Target, outer arm dynein light chain 1 from Trifolieae: MSNIIGDLREKAKVRVTGTVTGGTDGSSRVQWYKSYLSTLDENNLAALSTSTAVAKAFRIPPGAIGCYIVAKFTPMSPDGRSGEPTFVISDRTIECREG

Starting nanobody, numbered sequentially along the chain: EVQLVESGGGLVQAGDSLRLSCTASGRTSGIALMAWFRQAPGKEREFVSVIELGGGSTDYADSVRGRFSISADSAKNTVYLQMNSLKPEDTAVYYCAVLNYIIQGRYYSEGEYKHWGQGTQVTVSS

Modelled complex:
């Protein structure tokens, strides 16, 4: 199952893995967002990153505390054709690293 | 709007097999997960199985693992649930549901799904 791997805390690094691996050879892209909602509403996503390679780890910024994080995975063929994006939403909100 | 239609339910004896189908129609673009839930009389609706359409990854409730198998035919927008070694406790209405995104750790919860089929009755006599 497609998944967000890593600790869901500020300053921790996360990445997308699982069944999205069909495009993980470096041509597929991921962009990270925060959401105040536990469900997907594309109109309420705020970008936390630019579009990057899937293998690049994402460091969760402090601005994501209290939010769910959302990975938008876009499969790409080597010739530049993009497939239908898949969104993965974290199972809980981002916590502070230390109180 | 997406419509989901389940079929294949019926009355069978313990130990028998049944194959359920769920066909999605209408706005099917972007479906990421297709899941089966079931509801026995007097009980809450419970998770049975899920398949991720993009890669074919599957998961099952512990009560059905090893007996039930989920599969998909993406060309037909159809998901199947093969139910083997049926027991009386499998008696329920079986529902198909979809999500257009993947919810890490929460796809077991019925409350996360917005689009449901009408259900198909499965009755297993002893």
């Amino acid at each position: 199952m497609s998944n967000i791997i890593g600790d869901l805390r500020e300053k921790a690094k996360v990445r997308v893995t699982g069944t999205v691996t069909g495009g993980t050879d470096g041509s597929s892209r991921v962009q990270w967002y925060k959401s105040y909602l536990s469900t997907l509403d594309e109109n309420n996503l705020a970008a936390l990153s630019t579009s990057t390679a899937v293998a690049k780890a994402f460091r969760i910024p402090p601005g994501a505390i209290g939010c769910y994080i959302v990975a938008k995975f876009t499969p790409m063929s080597p010739d530049g054709r993009s497939g239908e994006p898949t969104f993965v939403i974290s199972d809980r909100t981002i916590e502070c690293r230390e109180g | 709007e997406v419509q989901l239609v389940e079929s294949g339910g019926g009355l069978v004896q313990a130990g028998d097999s049944l194959r359920l189908s769920c066909t999605a129609s209408g706005r099917t673009s972007g479906i990421a997960l297709m899941a089966w839930f079931r509801q026995a009389p007097g009980k809450e609706r419970e998770f049975v199985s899920v398949i991720e359409l993009g890669g074919g990854s599957t998961d099952y409730a512990d009560s059905v693992r090893g007996r039930f198998s989920i599969s998909a035919d993406s060309a037909k927008n159809t998901v199947y649930l093969q139910m083997n070694s049926l027991k009386p406790e499998d008696t329920a209405v079986y529902y198909c549901a979809v999500l257009n995104y993947i919810i890490q750790g929460r796809y077991y919860s019925e409350g996360e799904y917005k689009h449901w089929g009408q259900g198909t009755q499965v009755t297993v006599s002893s």

All structures and binding effects here are computed rather than measured, and may be mistaken.

## Variant 1: Gly30

Problem: How would p.Gly30Val, in CDR1, change the binder's engagement with the target?

Solution: Predicted engagement is about the same. Gly30 only grazes target Glu84, and valine finds no lasting partner, so the added hydrophobic bulk apparently goes unused. The starting design remains the reference, the best design so far.

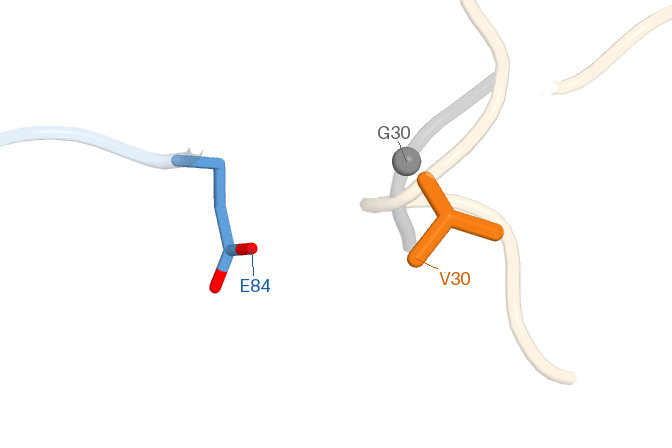
The site of p.Gly30Val with target Glu84, showing the old residue in gray, the new in orange and the target in blue. Dashes in these pictures mark polar contacts in a single prediction; the text counts only contacts that most of the models share.

## Variant 2: Arg106

Problem: Can we make p.Arg106Thr, in CDR3, without losing binding?

Solution: No, predicted binding drops sharply. Arg106 hydrogen-bonds to the backbone of target Ser38 and Ser90 and rests against Asp91. With threonine, the binder cannot be placed reliably on the target, plausibly because so short a side chain cannot bridge those loops. Arg106 stays.

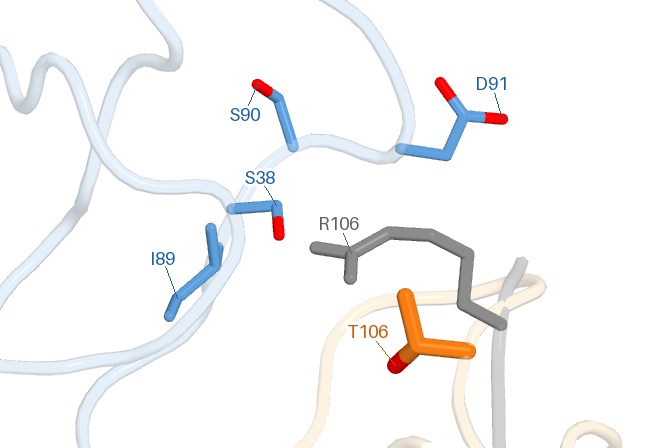
The p.Arg106Thr variant overlaid on the reference pose, with target Ser38, Ser90 and Asp91.

## Variant 3: Tyr107

Problem: Does p.Tyr107Asp, in CDR3, push the binder's affinity up or down?

Solution: Far down, by prediction. Tyr107 lies against target Met1, whereas the variant has no dependable binding mode. A small, charged carboxylate is probably a poor replacement for an aromatic ring beside methionine. We keep tyrosine.

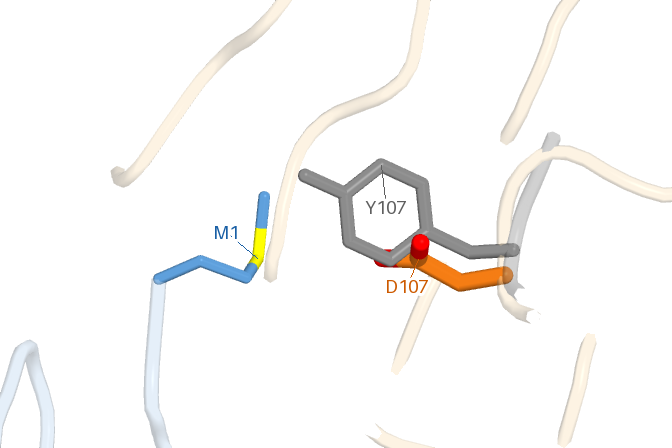
The p.Tyr107Asp variant overlaid on the reference pose, with target Met1.

## Variant 4: Glu52

Problem: Does p.Glu52Asn, in CDR2, strengthen or weaken the complex?

Solution: It weakens the modelled complex. Glu52 nestles against target Met1 and Ser2, hydrogen-bonding to Thr19 and to Ser2's side chain and backbone. Asparagine merely brushes Met1 and Ser2, and binder Ser57 loses its bond to the Met1 backbone. Glutamate's reach, its charge or both seem to matter, so it stays.

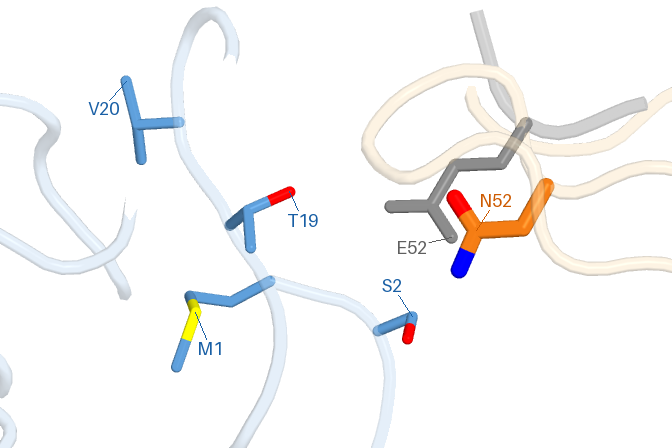
The site of p.Glu52Asn with target Met1, Ser2 and Thr19.

## Variant 5: Arg106

Problem: We need a binder at least as good as the reference. Does p.Arg106Ser clear that bar?

Solution: No, it is predicted to fall far short. No trustworthy complex emerges. Serine can donate a hydrogen bond, but presumably cannot span target Ser38 and Ser90 as arginine does. The reference stands.

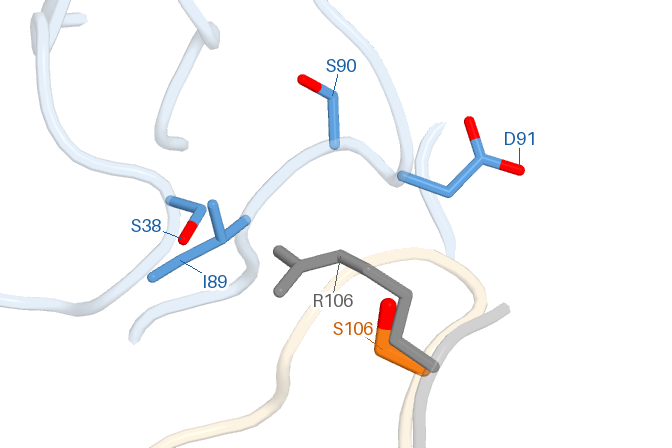
The p.Arg106Ser variant overlaid on the reference pose, with target Ser38, Ser90 and Asp91.

## Variant 6: Leu33

Problem: Imagine a binder differing from the reference only by p.Leu33Val, in CDR1. How would its affinity compare?

Solution: Its computed affinity is lower. Leu33 touches target Met1, which the shorter valine seems unable to reach steadily. Binder Val50 picks up contact with Met1, but binder Gln104 loses its hydrogen bond to target Asn3. We keep leucine.

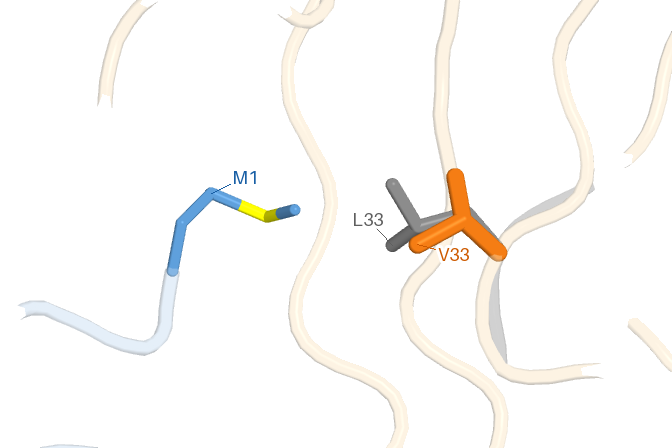
The site of p.Leu33Val with target Met1.

## Variant 7: Arg106

Problem: How would p.Arg106His change the binder's engagement?

Solution: It greatly weakens predicted engagement. Arginine's bonds to the target backbone at Ser38 and Ser90 give way to an uncertain placement of the whole binder. Histidine is shorter and mostly uncharged at neutral pH, suggesting that polar bulk alone is insufficient. Arginine remains.

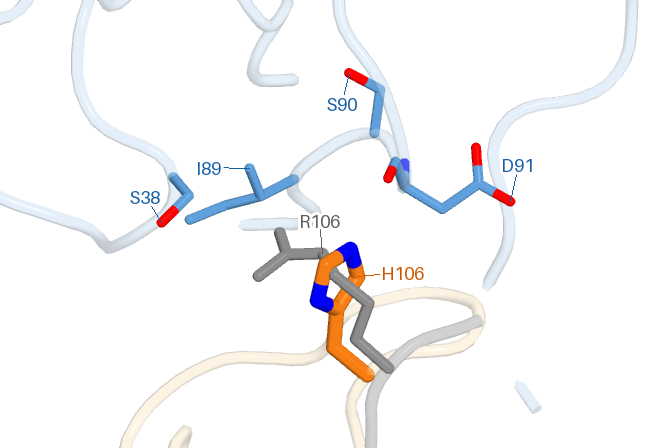
The p.Arg106His variant overlaid on the reference pose, with target Ser38, Ser90 and Asp91.

## Variant 8: Thr58

Problem: Can we introduce p.Thr58Val, in CDR2, without worrying about binding?

Solution: Yes, binding is expected to hold steady. Neither residue makes lasting contact with the target, so exchanging a hydroxyl for a methyl group apparently matters little. The substitution is not carried forward.

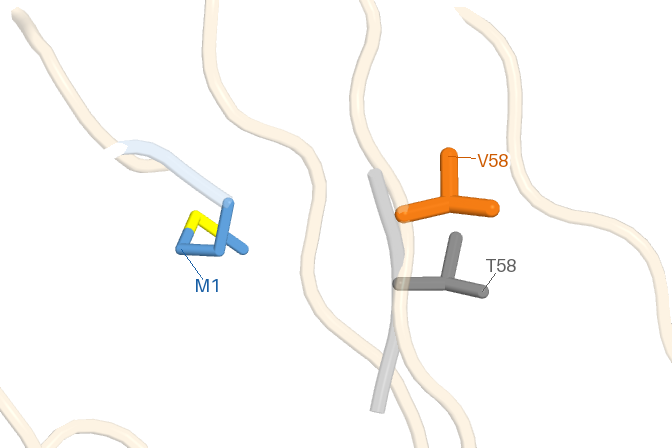
The site of p.Thr58Val with target Met1.

## Variant 9: Gly55

Problem: Which way would you say p.Gly55Asn, in CDR2, pushes affinity?

Solution: Up, according to the prediction. Gly55 only skims target Thr19. Asn55 settles against it, hydrogen-bonds to the backbone of target Gly18, and uses its own backbone to bond with target Thr21. These gains seem to outweigh the bonds lost from binder Glu52 to target Thr19 and from binder Arg106 to target Ser90. This variant becomes the reference.

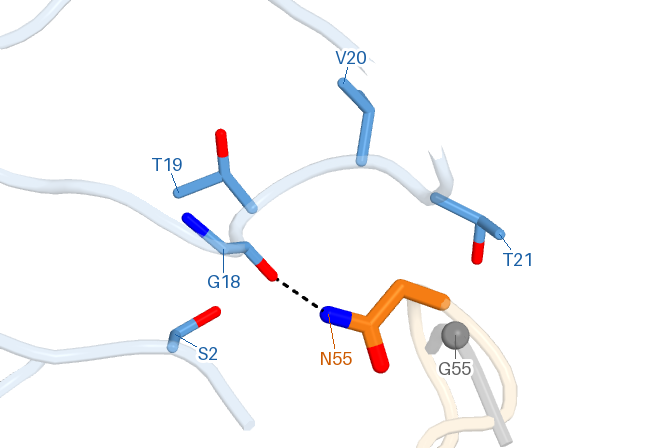
The site of p.Gly55Asn with target Gly18, Thr19 and Thr21.

## Variant 10: Ile102

Problem: Does p.Ile102Ser, in CDR3, strengthen or weaken the complex?

Solution: It greatly weakens the predicted complex. Serine preserves the backbone pairing with target Phe87 and Ile89 and still meets Val88, but gives up Thr86. Binder Asn55 also loses contacts with target Thr19 and Thr21. This target strand probably needs hydrophobic cover as well as hydrogen bonds. Ile102 stays.

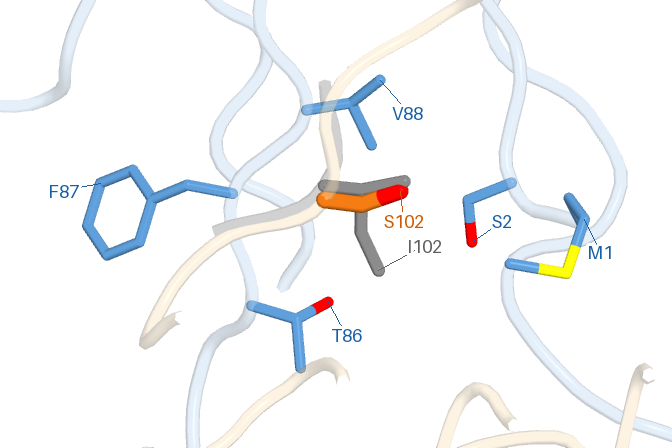
The site of p.Ile102Ser with target Thr86, Phe87 and Val88.

## Variant 11: Tyr101

Problem: Does a binder carrying p.Tyr101Asp, in CDR3, at least match the reference?

Solution: No, its predicted binding is far poorer. Tyr101 covers target Thr39, Leu40, Phe87 and Ile89, a largely hydrophobic patch. With aspartate, no convincing bound arrangement appears, likely because the ring is gone and burying a charge there is costly. We retain tyrosine.

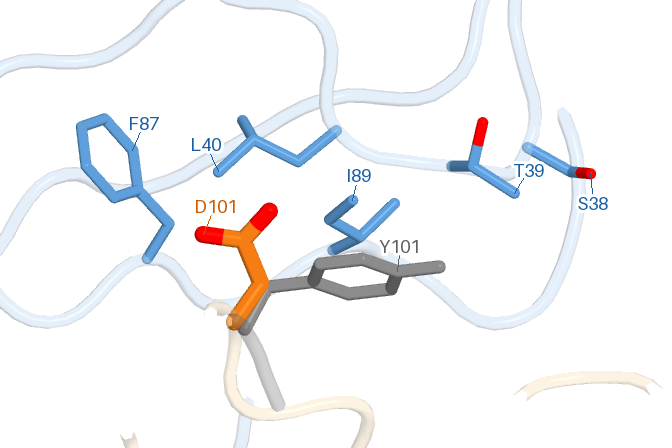
The p.Tyr101Asp variant overlaid on the reference pose, with target Thr39, Leu40, Phe87 and Ile89.

## Variant 12: Ile102

Problem: Suppose the binder's only change is p.Ile102Leu. How would its affinity compare?

Solution: Modelled affinity is lower than the reference's. Both isomers touch target Thr86 and Val88 and pair with the backbone of Phe87 and Ile89, so the contacts do not explain the loss. Isoleucine's branching near the backbone may better suit an extended strand. It stays.

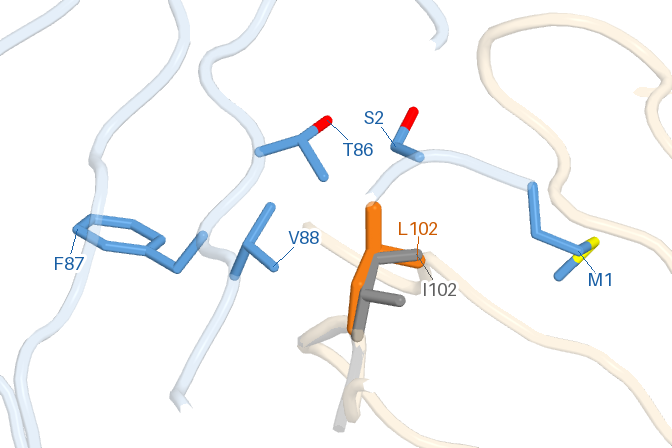
The site of p.Ile102Leu with target Thr86, Phe87 and Val88.

## Variant 13: Gln104

Problem: What would p.Gln104Lys, in CDR3, do to engagement with the target?

Solution: It strengthens predicted engagement. Lysine still lies against target Asn3, yet loses glutamine's hydrogen bonds to Asn3 and the backbones of Ile4 and Ile89. Elsewhere, binder Leu33 and Ile102 gain contact with target Met1, and binder Ile103 with target Asp91. The benefit may therefore come from the surrounding loops resettling. The new reference carries p.Gly55Asn + p.Gln104Lys.

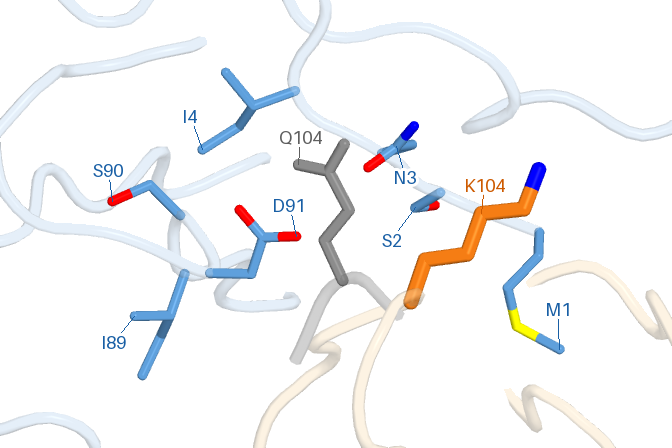
The site of p.Gln104Lys with target Met1, Asn3, Ile4, Ile89 and Asp91.

## Variant 14: Glu52

Problem: Can the binder take p.Glu52Leu without losing binding?

Solution: No, binding is expected to fall steeply. Glu52 touches target Met1 and hydrogen-bonds to Ser2, while the leucine variant has no well-defined placement. Leucine's side chain cannot accept hydrogen bonds, which probably accounts for the loss. Glutamate remains.

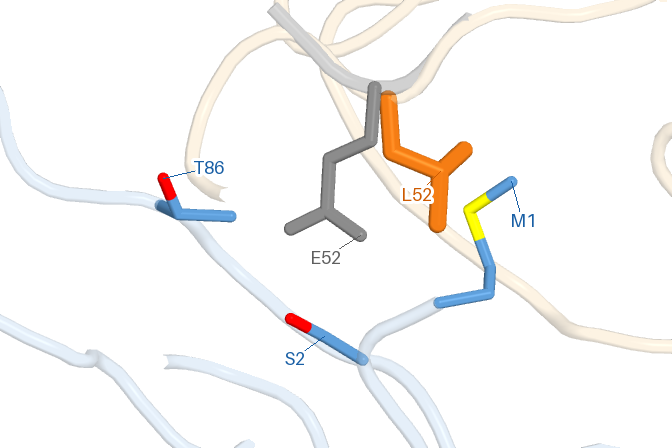
The p.Glu52Leu variant overlaid on the reference pose, with target Met1, Ser2 and Thr86.

## Variant 15: Ile103

Problem: In your view, does p.Ile103Val, in CDR3, move affinity up or down?

Solution: Computed affinity goes up. Ile103 presses against target Ile89 and Asp91, whereas valine only grazes that stretch. However, binder Lys104 now reaches target Met1, the binder's Gly105 backbone bonds to target Asp91, and binder Arg106 regains a bond to the target's Ser38 backbone. A smaller side chain perhaps lets its neighbours seat better. The substitution joins the reference.

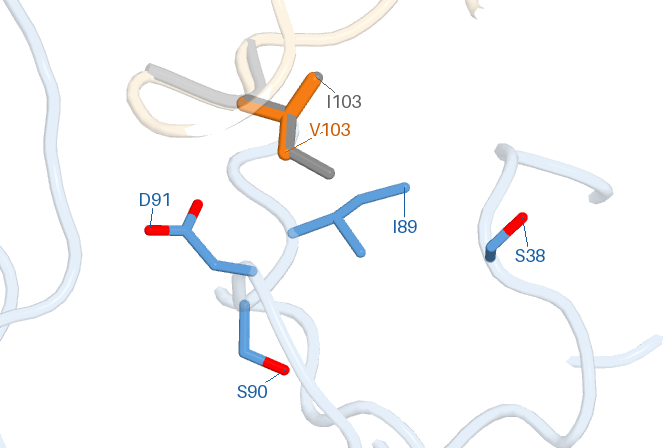
The site of p.Ile103Val with target Ser38, Ile89, Ser90 and Asp91.

## Variant 16: Lys104

Problem: Does p.Lys104Gln, restoring the binder's original residue, strengthen or weaken the complex?

Solution: It weakens the modelled complex. Glutamine keeps contact with target Asn3 and bonds to the Ile4 backbone, but loses Met1. Binder Ile102 also leaves Met1, and binder Gly105 loses its bond to target Asp91. A new bond from the binder's Gly30 backbone to target Glu84 apparently cannot compensate. Lysine again seems to support its neighbours, and stays.

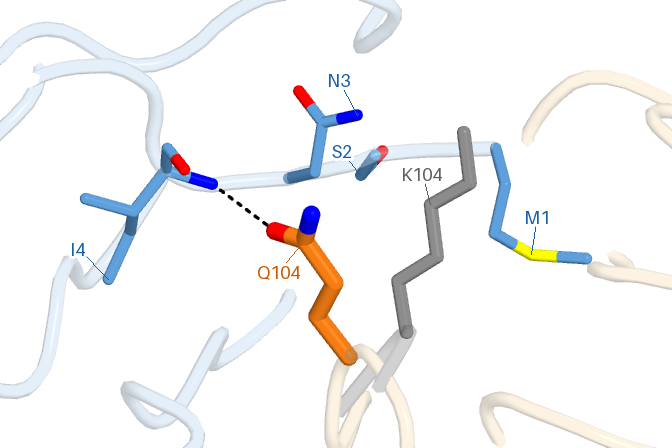
The site of p.Lys104Gln with target Met1, Asn3 and Ile4.

## Variant 17: Arg106

Problem: The reference sets the bar. Does a binder with p.Arg106Leu clear it?

Solution: No, it is predicted to miss by a wide margin. Arg106 now bonds to the backbone of target Ser38, Ser90 and Asp91. With leucine, the bound position becomes unreliable, presumably because a hydrocarbon side chain offers those loops no hydrogen bonds. We keep arginine.

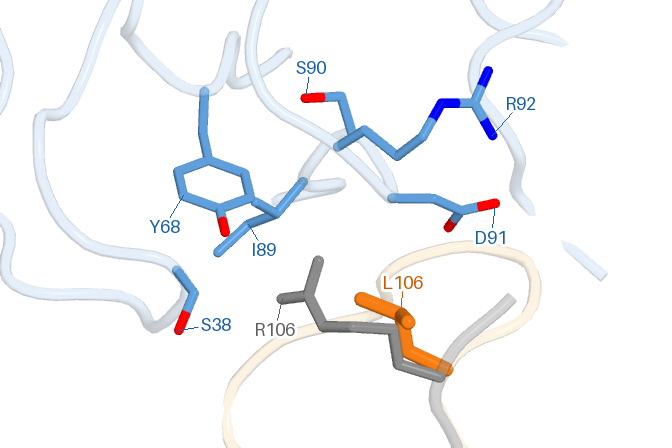
The p.Arg106Leu variant overlaid on the reference pose, with target Ser38, Ser90 and Asp91.

## Variant 18: Gly105

Problem: Picture the reference with only p.Gly105Leu added, in CDR3. How would its affinity compare?

Solution: Predicted affinity is much lower. The Gly105 backbone bonds to target Asp91, whereas leucine makes no persistent contact. Binder Leu33, Ile102 and Lys104 also lose target Met1. Glycine may permit a loop shape that leucine disrupts, and it stays.

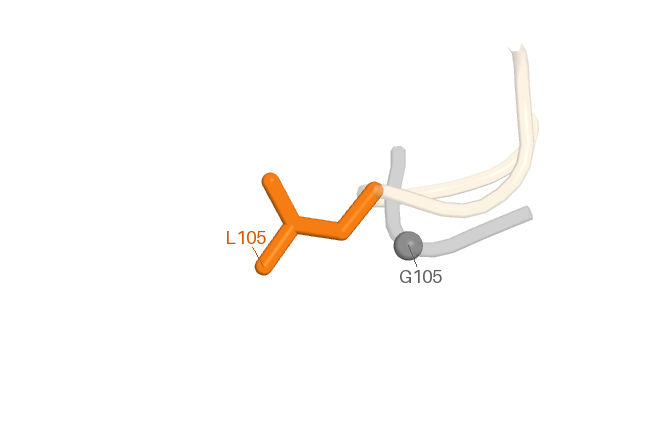
The site of p.Gly105Leu, with the reference overlaid on the variant's pose and no target residue near enough to draw.

## What this target wants

The best design overall carries p.Gly55Asn + p.Ile103Val + p.Gln104Lys. Its interface is confidently modelled, and it is predicted to bind far better than the starting nanobody.

Final sequence: EVQLVESGGGLVQAGDSLRLSCTASGRTSGIALMAWFRQAPGKEREFVSVIELGNGSTDYADSVRGRFSISADSAKNTVYLQMNSLKPEDTAVYYCAVLNYIVKGRYYSEGEYKHWGQGTQVTVSS

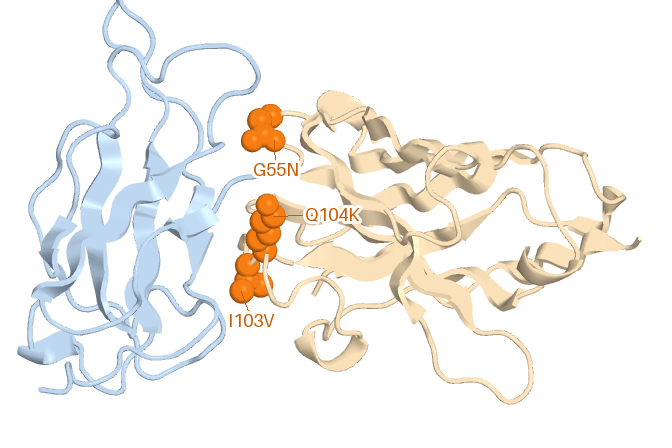
The final complex, with the target pale blue, the binder pale orange and the side chains of p.Gly55Asn + p.Ile103Val + p.Gln104Lys as orange spheres.

The predictions favor a CDR3 that pairs with the target strand from Thr86 to Ile89. Aromatic binder Tyr101 covers the hydrophobic patch, Ile102 supplies backbone pairing and a branched nonpolar side chain, and Arg106 provides a long hydrogen-bond donor for the backbone of target Ser38, Ser90 and Asp91. Between them, the binder does best with compact Val103, long Lys104 and flexible Gly105.

They also favor surrounding target Met1 with binder Leu33, Ile102, Lys104 and Tyr107. CDR2 supplies polar partners: Glu52 for target Ser2, Ser57 for the Met1 backbone, and Asn55 for the target loop from Gly18 to Thr21.

In the binder, the predictions argue against replacing Glu52 or Arg106, putting aspartate at 101 or 107, shortening Leu33, using serine or leucine at 102, and adding bulk at 105. Valine at 30 or 58 makes little difference. As positions 103 and 104 suggest, a substitution can give up contacts of its own and still improve predicted binding, so judge it across the whole interface.